Minibinder variants against a DUF4148 domain-containing protein

The starting design is a 91-residue helical minibinder: MIPIVLKLQDITESAADGKISLKTGISQLKSIRSYLLRMRKSLRKELKAVEKNKKKNENAMDDMIKISIREGQANMIIGGAEILIAALKAA

Its target is a DUF4148 domain-containing protein from Pseudomonadota: MKIKTLSILLCTILVTNIARADELHDKAMAATHDLQRAIDEMHVIQQEHGGEFGGHMARAEQLARQAEQERKVALEYYRAGHPGWQ

Modelled complex:
């Protein structure tokens, strides 16, 4: 294989994988922000209108907080088990 | 991190085109590899520090995933540099 052909192929693969890792990080941060904001807003709604939803908004907030915890666990699993990082 | 990969590519192709000697190309690739090894060591130290203080830092998981992603990117580029160095040595 010619050196220039190797360089092009290898560097294309590296750039593609670096960009995918950057996108993963961006999406993970966006998910954190969006979920936390939704939790905060559900809490504000309950402060202002708590009895008007039959307890369902409180239940929704509880489930969202559980989802946030599970999201963190999922990120820990990814970090520990990603085969390309070792 | 992408600029570093583009620099590896530029160095390797310049050596292949005869614009710099193979010896110069190898030396420059090794210099970038050494920089990346130092970066990886620093990221590992930072990750350990974040882990030790995670109970006091509500953002710890976000920080740790960011550091881990950077470490993985550095590892891939180090491996790429080693492949390119070996290729120039075999030329």
């Amino acid at each position: 294989m010619k050196i220039k052909t190797l360089s092009i192929l290898l560097c294309t693969i590296l750039v593609t994988n670096i960009a995918r890792a950057d996108e993963l990080h961006d999406k993970a941060m966006a998910a954190t922000h969006d979920l936390q904001r939704a939790i905060d807003e559900m809490h504000v709604i309950q402060q202002e209108h708590g009895g008007e939803f039959g307890g369902h908004m409180a239940r929704a907030e509880q489930l969202a907080r559980q989802a946030e915890q599970e999201r963190k666990v999922a990120l820990e699993y990814y970090r520990a088990g990603h085969p390309g990082w070792q | 991190m992408i600029p570093i990969v583009l620099k590896l590519q530029d160095i390797t192709e310049s050596a292949a085109d005869g614009k710099i000697s193979l010896k110069t190309g190898i030396s420059q690739l090794k210099s970038i590899r050494s920089y990346l090894l130092r970066m990886r060591k620093s990221l590992r130290k930072e990750l350990k520090a974040v882990e030790k203080n995670k109970k006091k830092n509500e953002n710890a998981m976000d920080d740790m995933i960011k550091i881990s992603i950077r470490e993985g990117q550095a590892n891939m580029i180090i491996g790429g540099a080693e492949i390119l160095i070996a290729a120039l040595k075999a030329a």

Binder helix 1 lies along the target's largely nonpolar stretch from Ile3 to Ile18. Helix 3 shares that stretch and also reaches target Ala21 to Met29, Leu75 to Arg79, and Trp85. All structures and binding outcomes here are computed predictions, not measurements.

Q: Binder Ile65, in helix 3, rests against target Tyr78 and Arg79. Would Ile65Phe be considered an affinity-maturing mutation?

A: Yes, predicted affinity rises, and this candidate becomes the running best. The ring keeps Tyr78 and trades Arg79 for target Leu24, Ala28 and Leu75, probably filling a nonpolar pocket between target helices.

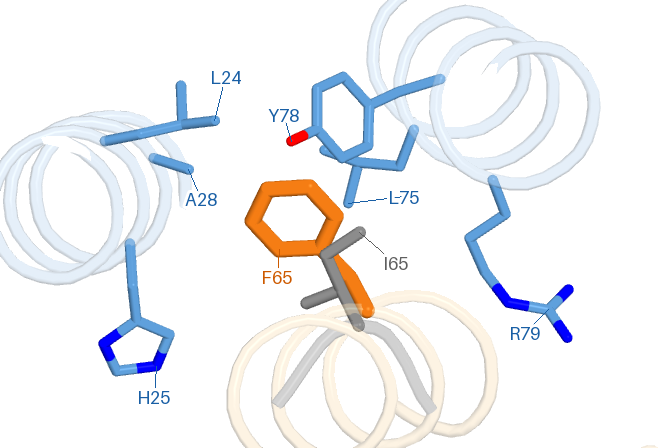
Ile65Phe, with the old side chain gray, the new one orange, and target residues including Leu24, Ala28 and Tyr78 blue. In every panel, a dashed line is a polar contact in that particular model; only those that persist from model to model count as bonds in the text.

Q: Binder Ile69, a turn away, touches target Ala21 and Tyr78. Would swapping the running best for the Ile69Thr candidate improve binding?

A: No, it is predicted to be a lateral change. Threonine keeps only Ala21, suggesting that the Tyr78 contact is dispensable here.

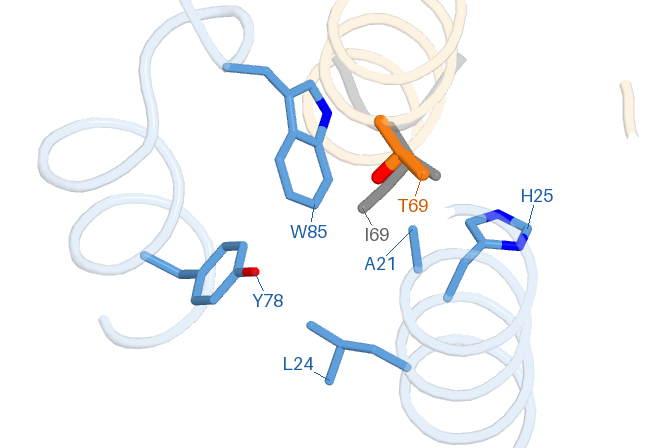
Ile69Thr beside target Ala21 and Tyr78.

Q: Binder Glu13, in helix 1, touches target Lys4 and hydrogen-bonds to Ser7. In helix 3, Gly72 grazes target Trp85, while Gln73 touches target Ala21 and hydrogen-bonds to Asp22 and the Ile18 backbone. What affinity change is expected from Glu13Asp, Gly72Trp and Gln73Trp together?

A: A decrease is expected. Asp13 keeps its partners and Trp72 meets Trp85, but Trp73 loses the glutamine's hydrogen bonds, and binder Ile69 loses its packing. Lost bonds and added bulk are plausible causes, though no mutation is isolated.

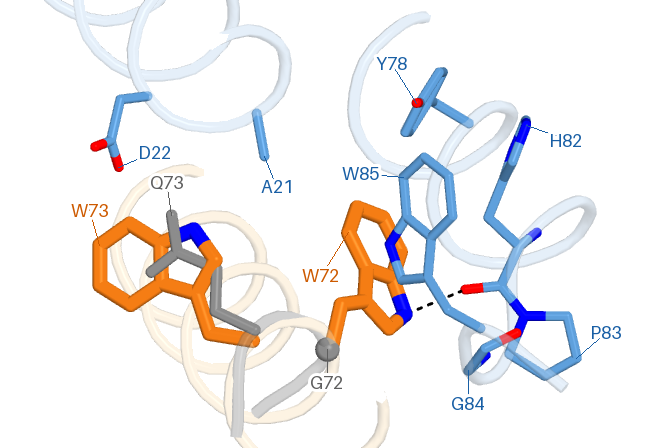
Gln73Trp and Gly72Trp near target Ala21, Asp22 and Trp85.

Q: Binder Asp62, in helix 3, hydrogen-bonds to target Thr32 and forms a salt bridge with target Arg71. Is binding tighter, looser or the same with Asp62Arg?

A: Looser, by prediction. Arginine gives up those interactions and touches target Met29. A positive charge probably suits the surroundings of Arg71 poorly.

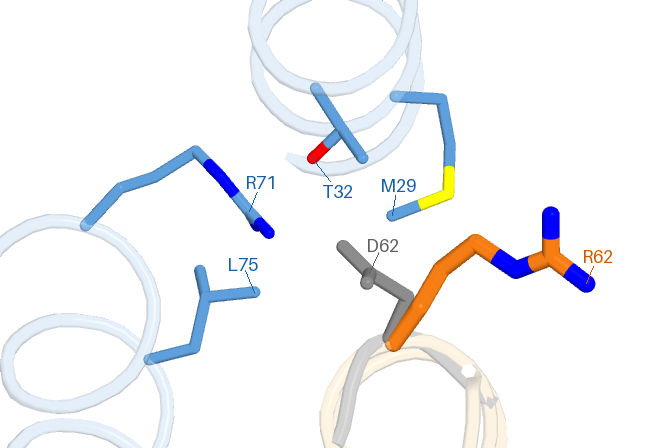
Asp62Arg with target Met29, Thr32 and Arg71.

Q: Binder Phe65 sits among target Leu24, Ala28, Leu75 and Tyr78. Is Phe65Tyr deleterious to binding?

A: Yes, it is modelled as deleterious. Tyrosine loses Leu24, perhaps because its hydroxyl is hard to bury in a nonpolar pocket.

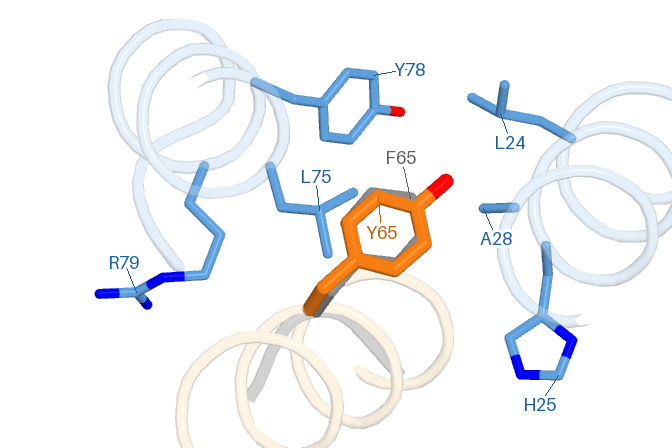
Phe65Tyr among target Leu24, Ala28, Leu75 and Tyr78.

Q: Binder Lys66, in helix 3, leans on target His25. Is the Lys66Thr candidate a better binder than the running best?

A: Yes, it is the better predicted binder, and Thr66 is carried forward with Phe65. Threonine adds a hydrogen bond to His25, while binder Asp62 and Phe65 gain packing. The short polar side chain may let this part of the helix settle.

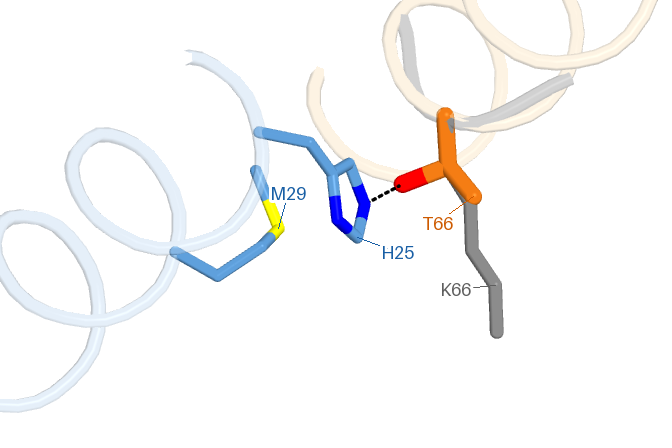
Lys66Thr beside target His25 and Met29.

Q: Binder Asn75, in helix 3, only brushes target Gly84 and Trp85. Would Asn75Val mature affinity?

A: No, computed affinity stays flat. Valine rests against Trp85, but this loop contact apparently adds little.

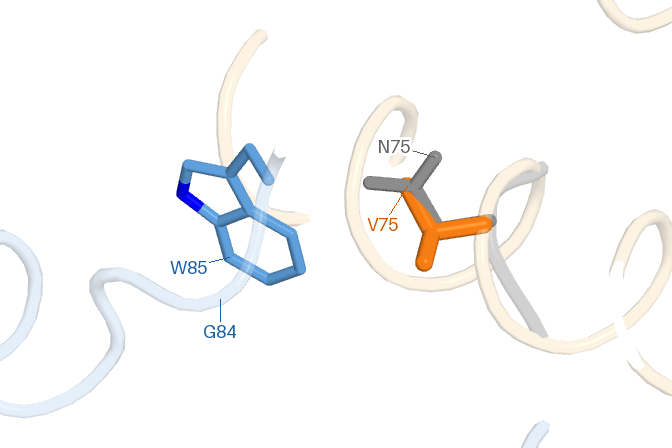
Asn75Val near target Gly84 and Trp85.

Q: Binder Gln9, in helix 1, touches target Cys11. Binder Thr66 bonds to target His25, and binder Asn75 skims the target loop. Would a candidate with Gln9Phe, Thr66Ile and Asn75Ile improve on the running best?

A: No, it is a predicted setback. Phe9 adds target Ser7, Leu10 and Leu14, Ile66 adds Met29, and Ile75 meets Trp85. However, the His25 hydrogen bond disappears, as does some helix 1 packing against target Ile3 and Lys4. Either loss could outweigh the gains.

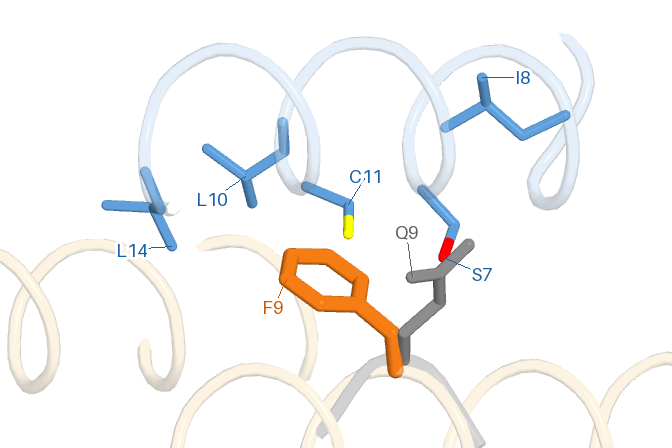
Gln9Phe with target Ser7, Leu10, Cys11 and Leu14.

Q: Binder Ile83, late in helix 3, contacts target Leu6 and Leu10. What is the expected affinity change for Ile83Leu?

A: None to speak of is expected. Leucine keeps only Leu10, but similar nonpolar bulk seems to suffice.

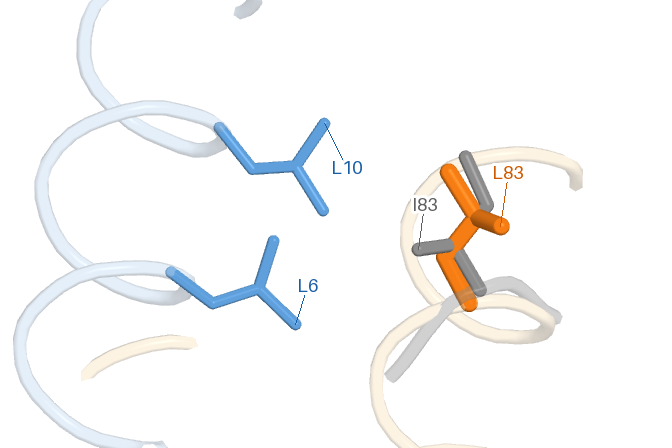
Ile83Leu beside target Leu6 and Leu10.

Q: Binder Asp17, in helix 1, forms a salt bridge with target Lys4. Glu58, in a binder loop, grazes target Lys72, and Ala87, in helix 3, hardly reaches target Ile3 and Leu6. What is the verdict on Asp17Glu, Glu58Tyr and Ala87Leu together: tighter, looser or the same?

A: The same, as modelled. Glu17 keeps the bridge, Tyr58 hydrogen-bonds with target Glu68 and Lys72, and Leu87 meets Leu6. These gains may be offset as binder Glu13 loses its bond to target Ser7 and binder Leu88 leaves Ile3.

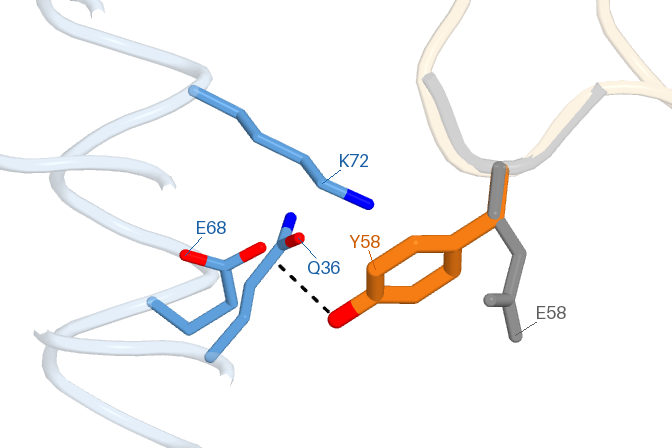
Glu58Tyr near target Glu68 and Lys72.

Q: Binder Glu13 contacts target Lys4 and Ser7. Lys48, in helix 2, has no lasting target contact, and Glu71, in helix 3, touches target Trp85. Is combining Glu13Asp, Lys48Ala and Glu71Ile deleterious?

A: No, it is predicted to be advantageous, and all three join the running best. Asp13 keeps the Ser7 hydrogen bond, Ala48 stays off the interface, and Ile71 offers Trp85 a nonpolar surface. Binder Arg44 and Leu47 now reach target Gln86, with Arg44 also bonding to the Gly84 backbone. A better hold on this loop may explain the gain, but no single mutation can be credited.

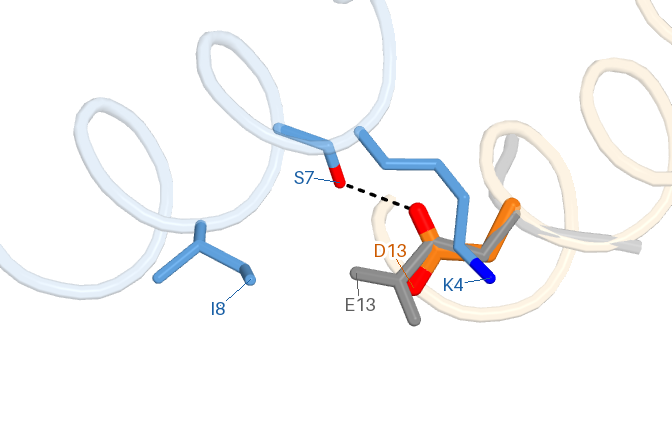
Glu13Asp beside target Lys4 and Ser7.

Q: Binder Ala16, in helix 1, touches target Ile3 and Lys4. In helix 3, Asp62 engages target Met29, Thr32 and Arg71, and Leu84 touches target Leu10. Do Ala16Leu, Asp62Trp and Leu84Ile together make a better binder?

A: No, the prediction is a poorer binder. Leu16 and Ile84 keep the same partners, while Trp62 lies against target His25, Ala28 and Met29 without the aspartate's hydrogen bond or salt bridge. That echoes Asp62Arg, although helix 1 also loses contacts with target Lys4 and Ser7, which may contribute.

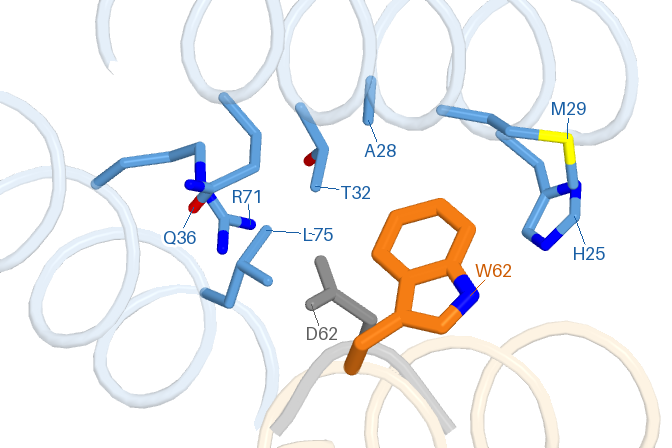
Asp62Trp among target His25, Met29, Thr32 and Arg71.

Q: Binder Ile2, early in helix 1, contacts target Val15 and Ile18. Would Ile2Lys count as affinity-maturing?

A: No, predicted affinity holds level. Lysine keeps only Val15, its long carbon chain perhaps standing in for isoleucine.

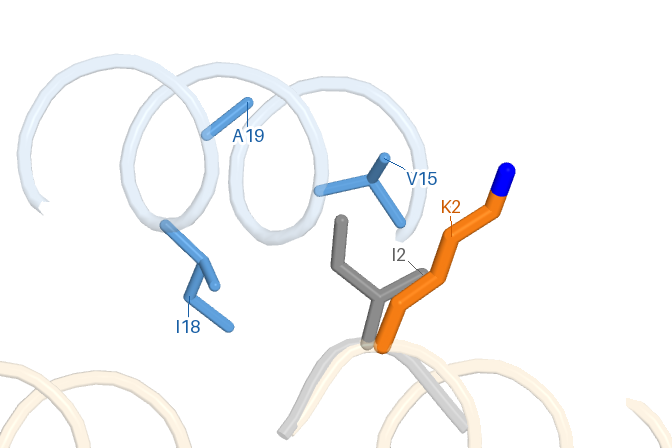
Ile2Lys near target Val15 and Ile18.

Q: Binder Gln9 touches target Cys11. Would switching to the Gln9Leu candidate improve binding?

A: No, it is modelled as a sideways move. Leucine adds target Ser7 and Ile8, and the contacts do not explain why this brings no benefit.

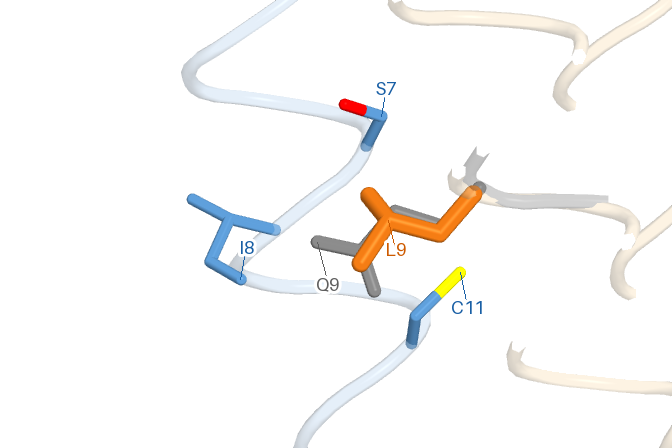
Gln9Leu with target Ser7, Ile8 and Cys11.

Q: Binder Met1, just before helix 1, rests on target Ile18. How is Met1Trp expected to change affinity?

A: No real change is predicted. Tryptophan keeps Ile18 while binder Gln73 loses its packing there, possibly an even trade.

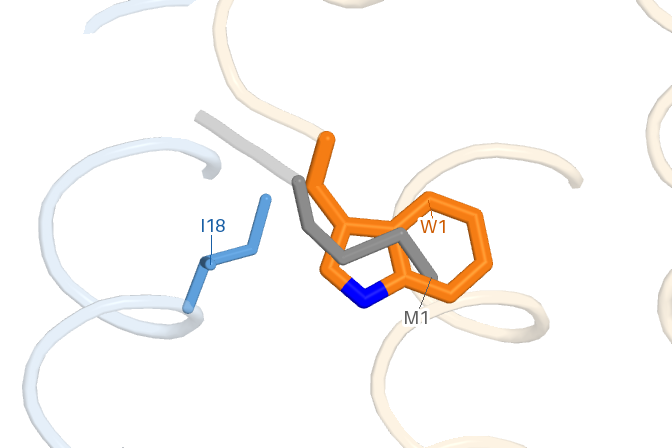
Met1Trp beside target Ile18.

Q: Binder Asp13 touches target Lys4 and bonds to Ser7, while binder Ala16 touches target Ile3 and Lys4. Ser31, in helix 2, makes no consistent contact. Do Asp13Leu, Ala16Asp and Ser31Lys leave binding tighter, looser or the same?

A: Computed binding is about the same. Leu13 keeps only Lys4, Asp16 keeps only Ile3, and Lys31 finds no partner. Binder Asp17 also loses its salt bridge, so the polar contacts at this end may matter little.

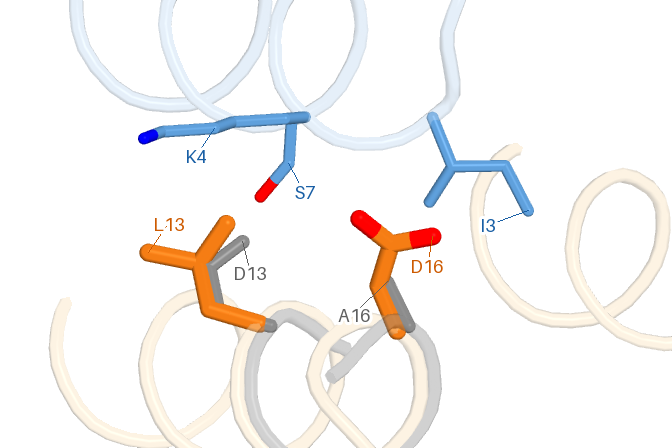
Asp13Leu and Ala16Asp with target Ile3, Lys4 and Ser7.

Q: Binder Phe65 now contacts target Leu24, His25, Ala28, Met29, Leu75 and Tyr78. Is Phe65Gln deleterious?

A: Yes, predicted binding suffers. Glutamine retains only Leu75 and Tyr78, and neighboring binder residues lose packing too. A flexible polar side chain probably fills the pocket poorly.

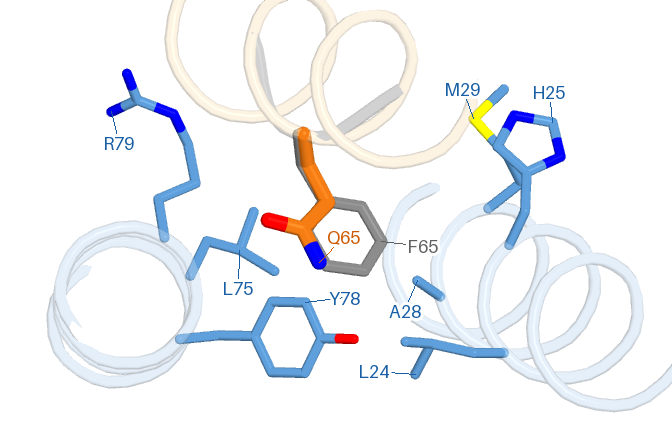
Phe65Gln among target Leu24, Ala28, Leu75 and Tyr78.

The overall best carries Glu13Asp, Lys48Ala, Ile65Phe, Lys66Thr and Glu71Ile, and is predicted to bind far better than the start: MIPIVLKLQDITDSAADGKISLKTGISQLKSIRSYLLRMRKSLRKELAAVEKNKKKNENAMDDMFTISIRIGQANMIIGGAEILIAALKAA

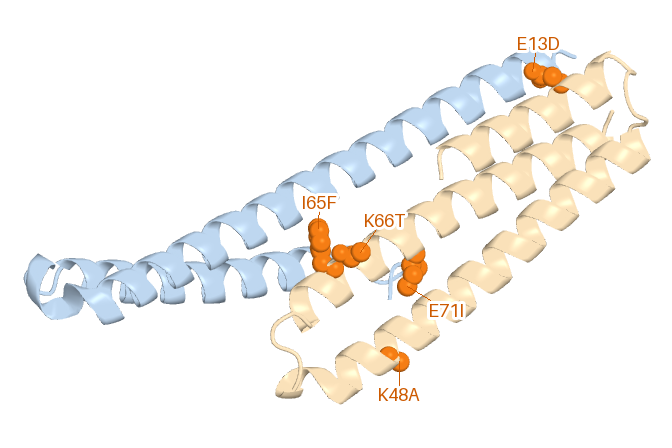
The final complex, with the target pale blue, the binder pale orange, and side chains that differ from the start as orange spheres.

Against this target, the predictions favor a closely fitted binder helix 3. Position 65 does best with phenylalanine, ahead of isoleucine, tyrosine and glutamine. Position 66 favors threonine, which bonds to target His25, and position 62 favors aspartate, facing target Thr32 and Arg71. Combined mutations suggest, less firmly, keeping binder Gln73 for its hydrogen bonds and placing nonpolar Ile71 against target Trp85.

Binder positions 1, 2, 9, 69, 75 and 83 tolerate the single mutations tried, and extra nonpolar contact alone does not ensure a predicted gain. The predictions argue against polar groups at 65, a positive charge at 62, and trading the hydrogen bonds at 62, 66 or 73 for nonpolar bulk.